A glutamate on one of the target's helices sits at the heart of this site, where side chains from two loops of our nanobody converge on it. The target is an RNA-binding protein from Oceanispirochaeta, possibly just one domain of it.

Here is the target: MMNMSLLWKGVCSMSETTVQDVYLGNLSYDISDEDLYEILEQFGPVTDVNHIQKKGIAYVKFAQEEDAEMAIKSLEGVPFLGRKLIMDWAKPKKMSTRK

And here is our starting nanobody: QVQLVESGGGLVQAGGSLRLSCAASGRTYVVKIMGWFRQAPGKEREIVGAINVDTGNTYYADSVRGRVTISRDYAQNTVYLQMNSLKPEDTAVYYCAASSYVNLGYAPNEGTYRYWGQGTQVTVSS

Predicted starting complex, target first:
Amino acid sequence: MMNMSLLWKGVCSMSETTVQDVYLGNLSYDISDEDLYEILEQFGPVTDVNHIQKKGIAYVKFAQEEDAEMAIKSLEGVPFLGRKLIMDWAKPKKMSTRK
Amino acid sequence: QVQLVESGGGLVQAGGSLRLSCAASGRTYVVKIMGWFRQAPGKEREIVGAINVDTGNTYYADSVRGRVTISRDYAQNTVYLQMNSLKPEDTAVYYCAASSYVNLGYAPNEGTYRYWGQGTQVTVSS
Repeated sequence: MMNMSLLWKGVCSMSETTVQDVYLGNLSYDISDEDLYEILEQFGPVTDVNHIQKKGIAYVKFAQEEDAEMAIKSLEGVPFLGRKLIMDWAKPKKMSTRK
Repeated sequence: QVQLVESGGGLVQAGGSLRLSCAASGRTYVVKIMGWFRQAPGKEREIVGAINVDTGNTYYADSVRGRVTISRDYAQNTVYLQMNSLKPEDTAVYYCAASSYVNLGYAPNEGTYRYWGQGTQVTVSS
């Protein structure tokens, strides 16, 4: 037993070629995509920003997982326009199951 | 677009004091560290000190520690460099710089500063 569920979880984590998205929340509506790139690039290359400006959230991809991890540790709780940034790993993407 | 304008440079006698100002304008909310650098003739540009604009924490280079103070007027997006007990070797062009970096440990690294002022000359005569 043990089970097949434990095996499947392990297998899913092996297949990623891109870094998991990073979630940003509590963004002021006045923050632009260019502001996000400028704030985030101190940690390394950012390959995508999906900014849902009307909800005050964004999903960001870093080229390297280590850079994303450092960004989360460094920016969580930092104020921008009077709002403390919420920053964490995005909810896990739906995992591929083995076909 | 963050613009930085220095003021307060000039000629001062050795042992004197001078206060430099740096006014920031534009999209200043991306700026988290503001630094002062200087470049003497024939020398590399070097950090003088920096301030984290959110925490008020400061960093000072060893060569000026105890003689300079950096402060901020948050309402006016202005930082100041107060320099006391000036020496002829403090003669340099002084630059204000701004960075979106949050870790003050990077303050000496001029490559982290995206925005730079034009510089103001400070001349300390014997």

We number each chain sequentially, without an antibody scheme. Every structure and effect you will meet comes from computation, not from experiment.

That glutamate is the target's E38. It shares a helical face with E34, D35, I39 and Q42, and nearby lies a nonpolar patch formed by L75, V78, P79, F80 and L81. The binder's CDR1 spans both surfaces, CDR2 touches P79, and CDR3 covers E38 and Q42. The starting nanobody is our first lead.

## Design 1: Y101T

Provided Y101T is present, the binder's predicted hold on the target loosens sharply. In CDR3, Y101 rests against the target's Q42. With threonine, no reliable pose emerges, perhaps because a short, branched side chain cannot replace the ring's broad surface.

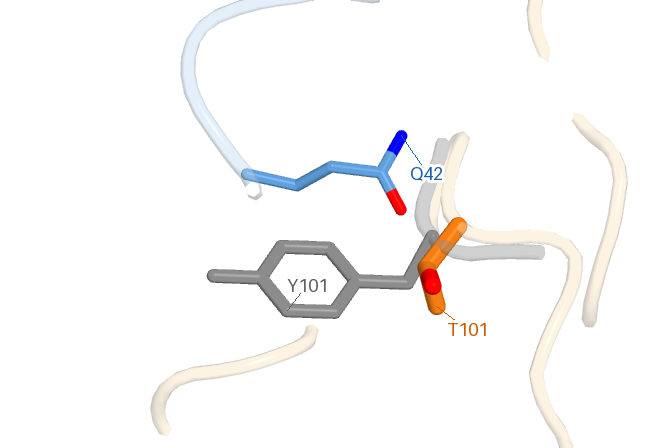
Y101T overlaid on the lead's pose near Q42, with the old side chain gray, the new one orange and target residues blue. Throughout, dashed lines are the polar contacts of just the one model drawn; the text goes by what most predictions agree on, which may be fewer bonds.

## Design 2: Y115R

After Y115R, the predicted affinity is much lower. This CDR3 tyrosine lies against the target's E38 and hydrogen-bonds to it. Arginine offers a complementary charge, yet the docking becomes uncertain, suggesting that the ring's fit matters more.

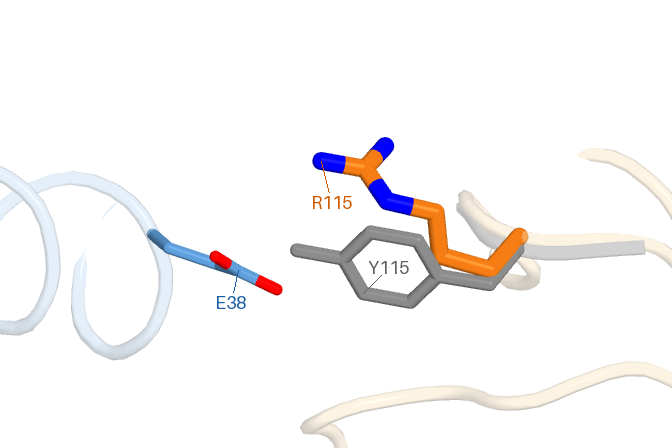
Y115R overlaid on the lead's pose, beside the target's E38.

## Design 3: K32I

Once K32I is made, the modelled interaction is badly undermined. K32, in CDR1, touches the target's F80 and hydrogen-bonds to the backbone of P79. Isoleucine has no side-chain donor for that bond, which may be why the binder finds no settled position.

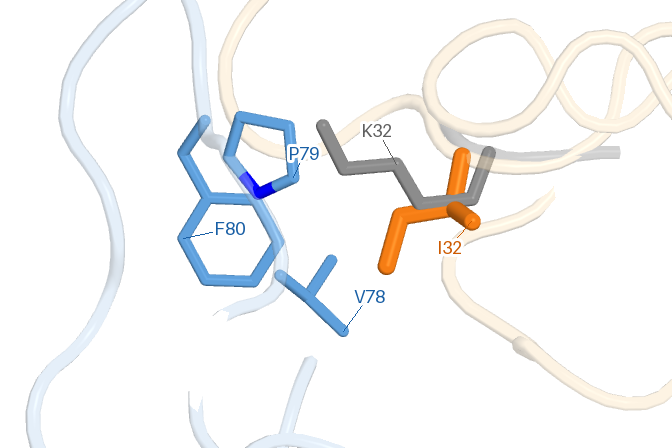
K32I with the target's V78, P79 and F80.

## Design 4: V30T

With V30T present, the predicted grip is far weaker. V30 of CDR1 nestles against the target's D35, E38 and I39. Threonine is similar in shape but trades a methyl for a hydroxyl, probably a poorer neighbor for I39, and the pose becomes doubtful.

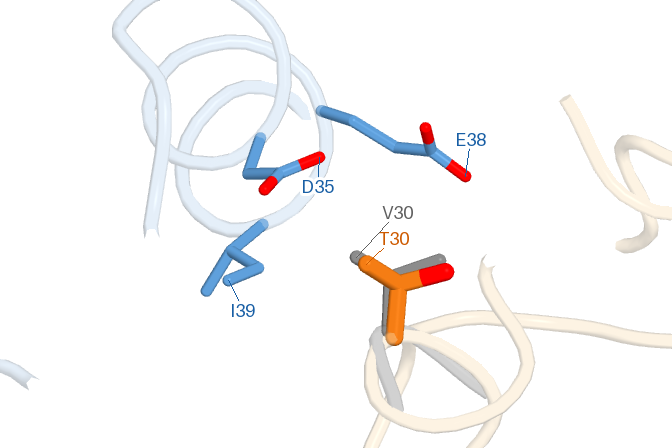
V30T overlaid on the lead's pose, near the target's D35, E38 and I39.

## Design 5: S100D

After S100D, the computed affinity drops steeply. S100 in CDR3 hydrogen-bonds to the backbone of the target's E38, while its own backbone bonds to Q42. Aspartate cannot normally donate that side-chain bond and brings negative charge to an acidic helix, plausibly explaining why no dependable complex appears.

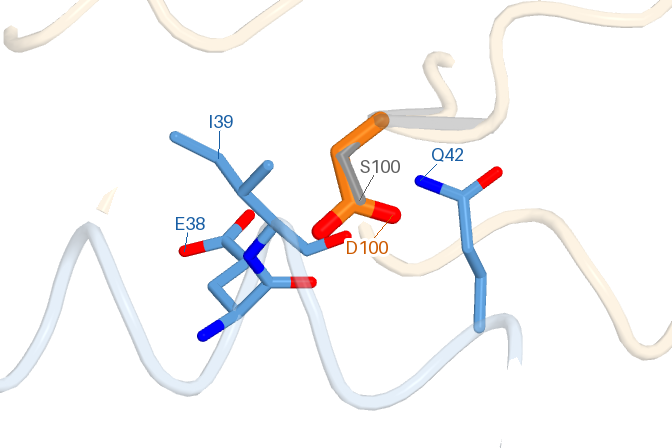
S100D overlaid on the lead's pose, near the target's E38, I39 and Q42.

## Design 6: T112I

Once T112I is made, the predicted interaction is strengthened. Neither residue at this CDR3 position keeps steady contact with the target, so the contacts do not explain the gain. We carry T112I forward in the current lead.

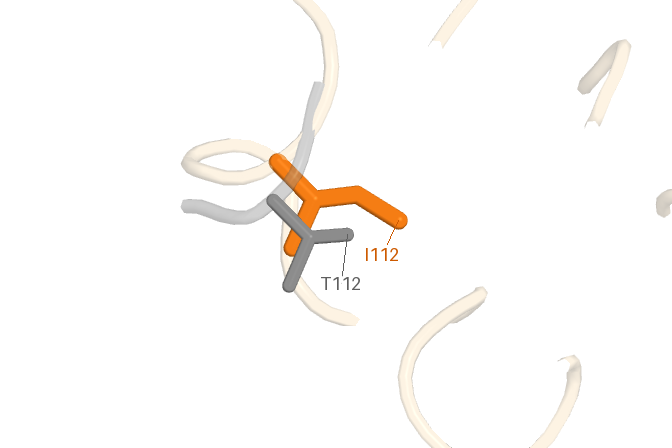
T112I, with no target residue close enough to draw.

## Design 7: Y29M

Provided Y29M is present, the modelled hold slackens greatly. Y29 in CDR1 leans on the target's I31, D35 and L81 and hydrogen-bonds to D35. Flexible methionine offers neither a ring nor a donor, and the binder's placement becomes unreliable.

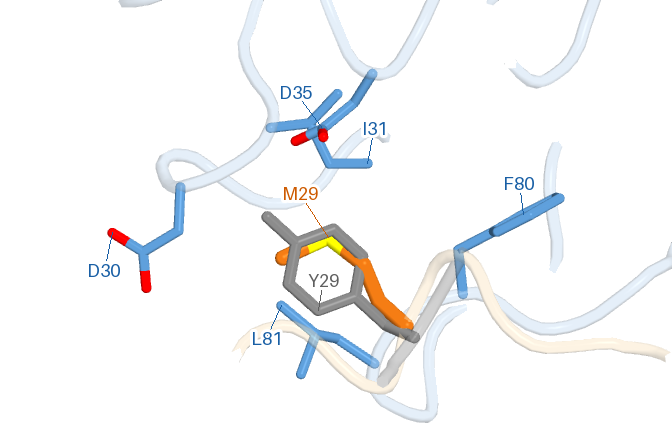
Y29M among the target's D30, I31, D35, F80 and L81.

## Design 8: Y29L

After Y29L, the expected affinity is also far lower, with no convincing pose. Leucine could suit the target's I31 and L81 but cannot bond to D35. Hydrophobicity alone appears insufficient here.

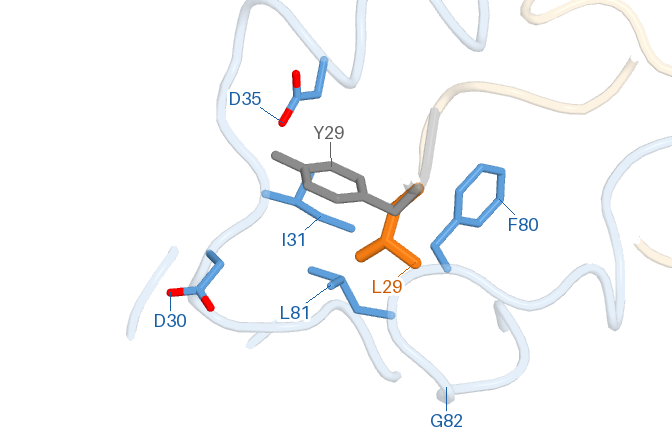
Y29L overlaid on the lead's pose, near the target's I31, D35, F80 and L81.

## Design 9: Y29W + R114K

Once Y29W + R114K is in place, the computed interaction is stronger. Tryptophan, another ring with a donor, keeps the contacts with the target's I31, D35 and L81, including the hydrogen bond to D35. In CDR3, the current lead's R114 lies against the target's E38 and forms a salt bridge with it; lysine keeps only the bridge. We cannot divide the credit, and both substitutions go forward.

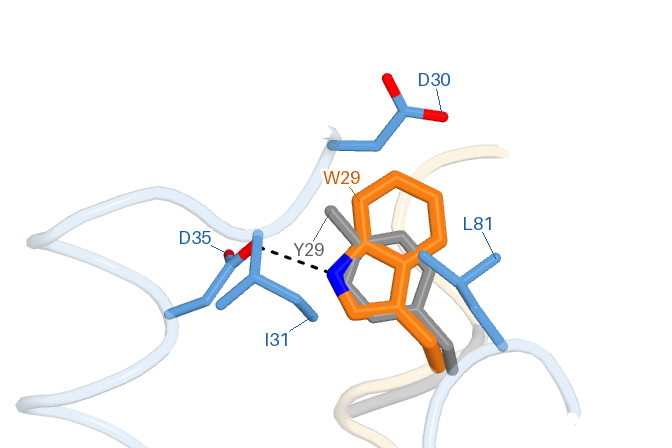
Y29W with the target's D30, I31, D35 and L81.

## Design 10: D54T + V102I

With D54T + V102I present, the predicted hold loosens severely. D54 in CDR2 touches the target's P79, while V102 in CDR3 meets L75 and bonds to Q42 through its backbone. The substitutions look modest, but the pose is no longer trustworthy, and either could be responsible.

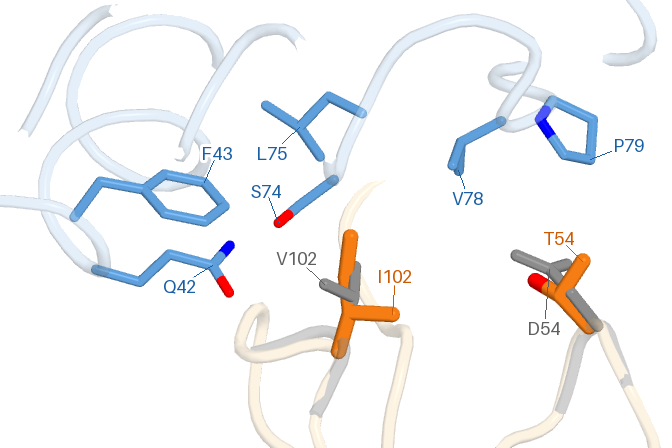
D54T + V102I overlaid on the lead's pose, near the target's Q42, L75 and P79.

## Design 11: S100G

After S100G, the modelled affinity is much lower. Glycine keeps the backbone bond to the target's Q42 but loses serine's hydrogen bond and packing with E38. The binder's V30 also loses its packing against D35 and E38, as does Y115 against E38. That little hydroxyl seems to seat both loops.

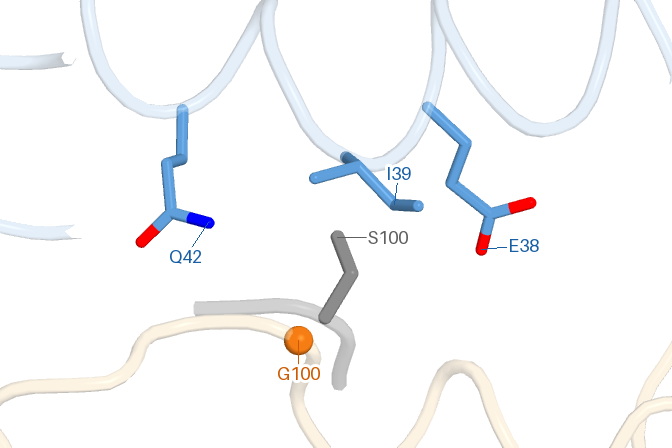
S100G beside the target's E38, I39 and Q42.

## Design 12: K32Y

Once K32Y is made, the predicted interaction is reinforced. In the current lead, lysine touches the target's V78 and F80 and bonds to the P79 backbone. Tyrosine gives up F80 but keeps the rest. An uncharged ring that still donates a hydrogen bond may suit this nonpolar patch better. K32Y joins the current lead.

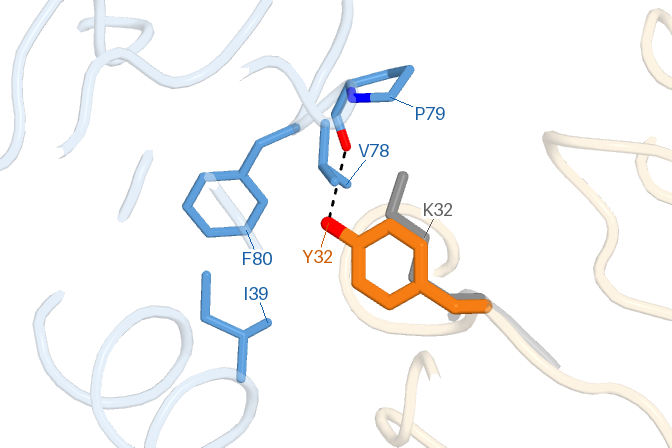
K32Y with the target's I39, V78, P79 and F80.

## Design 13: W29L + Y101T

Provided W29L + Y101T is present, the computed hold is far looser, and the binding position is unresolved. We remove the ring that meets the target's D35, F80 and L81, along with the one on Q42. Leucine at 29 and threonine at 101 each fared badly alone, so both probably contribute.

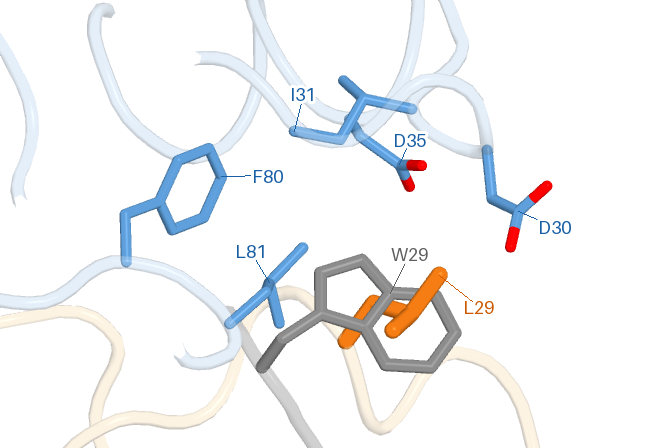
W29L among the target's D30, I31, D35, F80 and L81.

## Design 14: R27N

After R27N, the predicted affinity is lower. In the current lead, R27 of CDR1 forms salt bridges with the target's E34, D35 and E38. Short, neutral asparagine only grazes D35, so the loss of charge and reach is the likely cause.

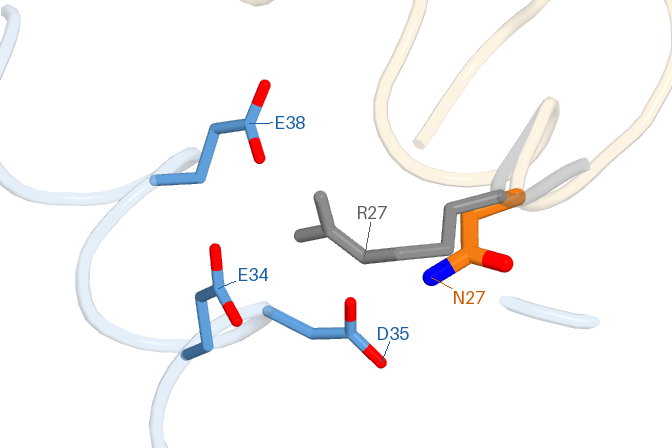
R27N facing the target's E34, D35 and E38.

## Design 15: V30T

Once V30T is made in the current lead, the modelled interaction weakens, though less than when we tried it earlier. Threonine keeps valine's contacts with the target's D35, E38 and I39 and even adds a hydrogen bond to E38. That bond may not repay the cost of burying a hydroxyl.

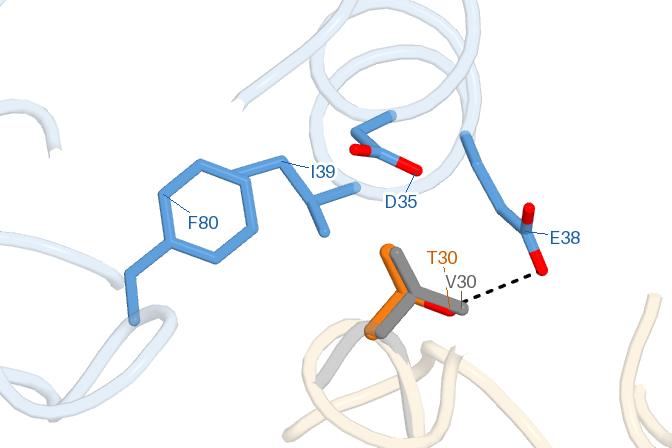
V30T with the target's D35, E38, I39 and F80.

## Design 16: V102G

With V102G present, the expected grip weakens drastically, and no firm pose remains. V102 bonds to the target's Q42 through its backbone, which glycine could do in principle. Perhaps valine restrains the loop so that the bond can form.

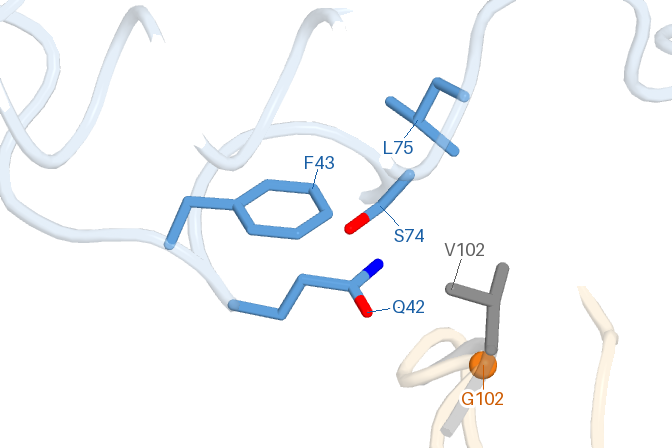
V102G overlaid on the lead's pose, near the target's Q42, F43, S74 and L75.

## Design 17: S100T + V102F

After S100T + V102F, the computed affinity falls a long way, and the docking is ambiguous. Both substitutions add bulk where the CDR3 backbone bonds to the target's Q42. Threonine keeps a hydroxyl for E38, so crowding is a reasonable guess, though we cannot say at which position.

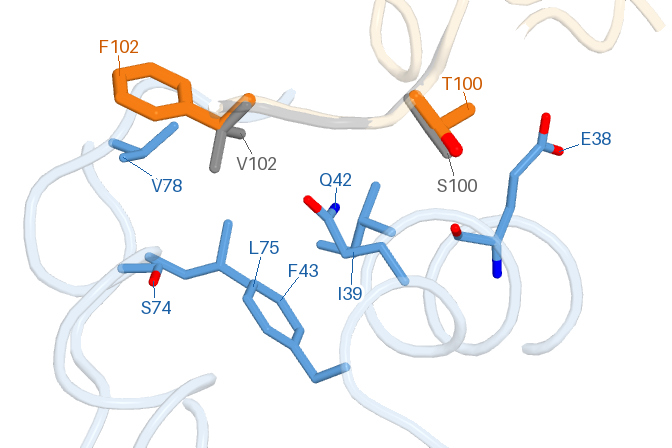
S100T + V102F overlaid on the lead's pose, near the target's E38, Q42 and L75.

## Design 18: Y32L

Once Y32L is made, the predicted interaction is heavily undermined. Leucine merely brushes the target's L75 and V78, losing tyrosine's closer fit on V78 and its bond to the P79 backbone. Like isoleucine earlier, it points to a need for length and a donor.

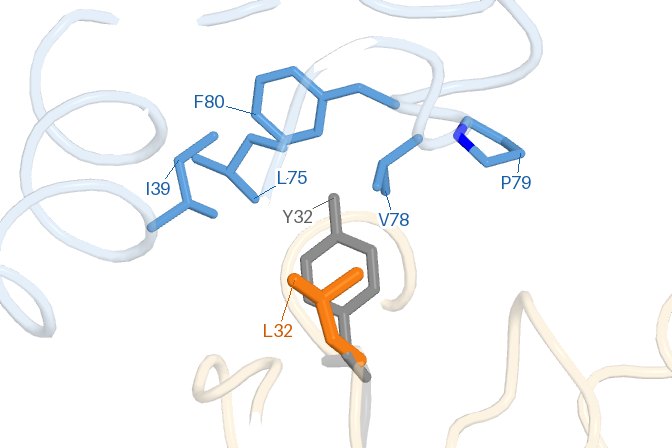
Y32L near the target's L75, V78, P79 and F80.

## Design 19: R27K + V102W

Provided R27K + V102W is present, the modelled hold loosens greatly. Lysine keeps salt bridges to the target's D35 and E38 but loses E34. Tryptophan retains the backbone bond to Q42 and reaches L75 and V78, while the binder's Y32 gains contact with I39. The added packing does not rescue the pair, and neither substitution can be singled out.

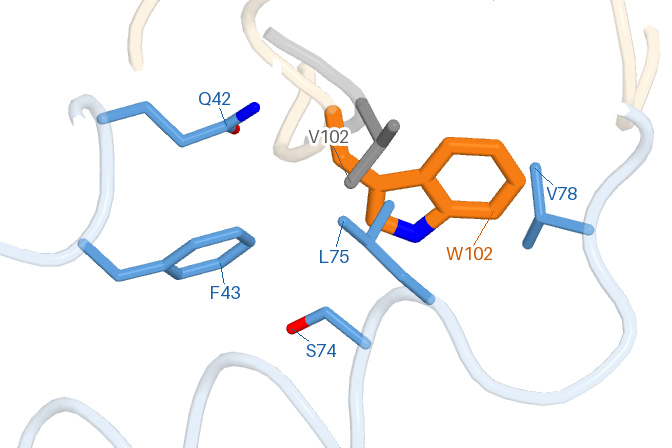
V102W beside the target's Q42, F43, S74, L75 and V78.

## What this target wants

The best overall is design 12, carrying Y29W + K32Y + T112I + R114K. It has a confidently modelled interface and is predicted to bind far better than our starting nanobody.

Here is its sequence: QVQLVESGGGLVQAGGSLRLSCAASGRTWVVYIMGWFRQAPGKEREIVGAINVDTGNTYYADSVRGRVTISRDYAQNTVYLQMNSLKPEDTAVYYCAASSYVNLGYAPNEGIYKYWGQGTQVTVSS

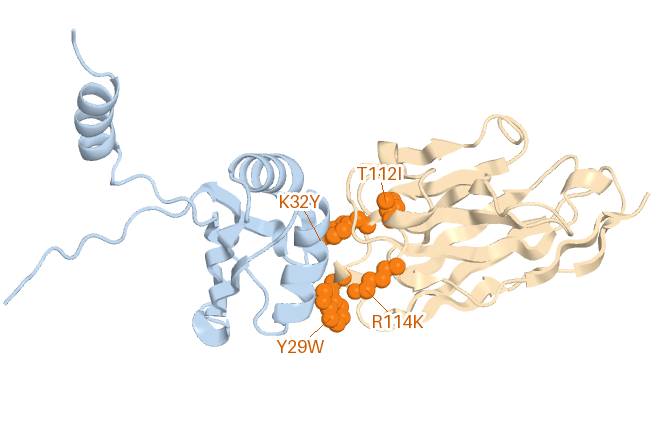
The final complex, with the target pale blue, the binder pale orange and the substituted side chains as orange spheres.

Against the target's acidic helix, the predictions favor positive side chains, arginine at binder position 27 and lysine at 114, with tyrosine at 115 on E38. At 29 and 32 they favor aromatic rings that also donate hydrogen bonds: tryptophan to the target's D35, and tyrosine to the P79 backbone. Between them, position 30 prefers nonpolar valine to threonine.

In CDR3, they favor keeping S100, Y101 and V102 along the target's E38 and Q42, and isoleucine at 112 for reasons the contacts leave open. The binder's D54 stays on P79, though it is never changed alone.

The predictions warn against aliphatic replacements for the donors at 29 and 32, acid at 100, glycine at 100 or 102, and giving up the rings at 101 or 115. Added bulk at 102 is suspect too, but appears only in paired substitutions. Above all, they favor side chains that combine a close fit with a well-placed polar group.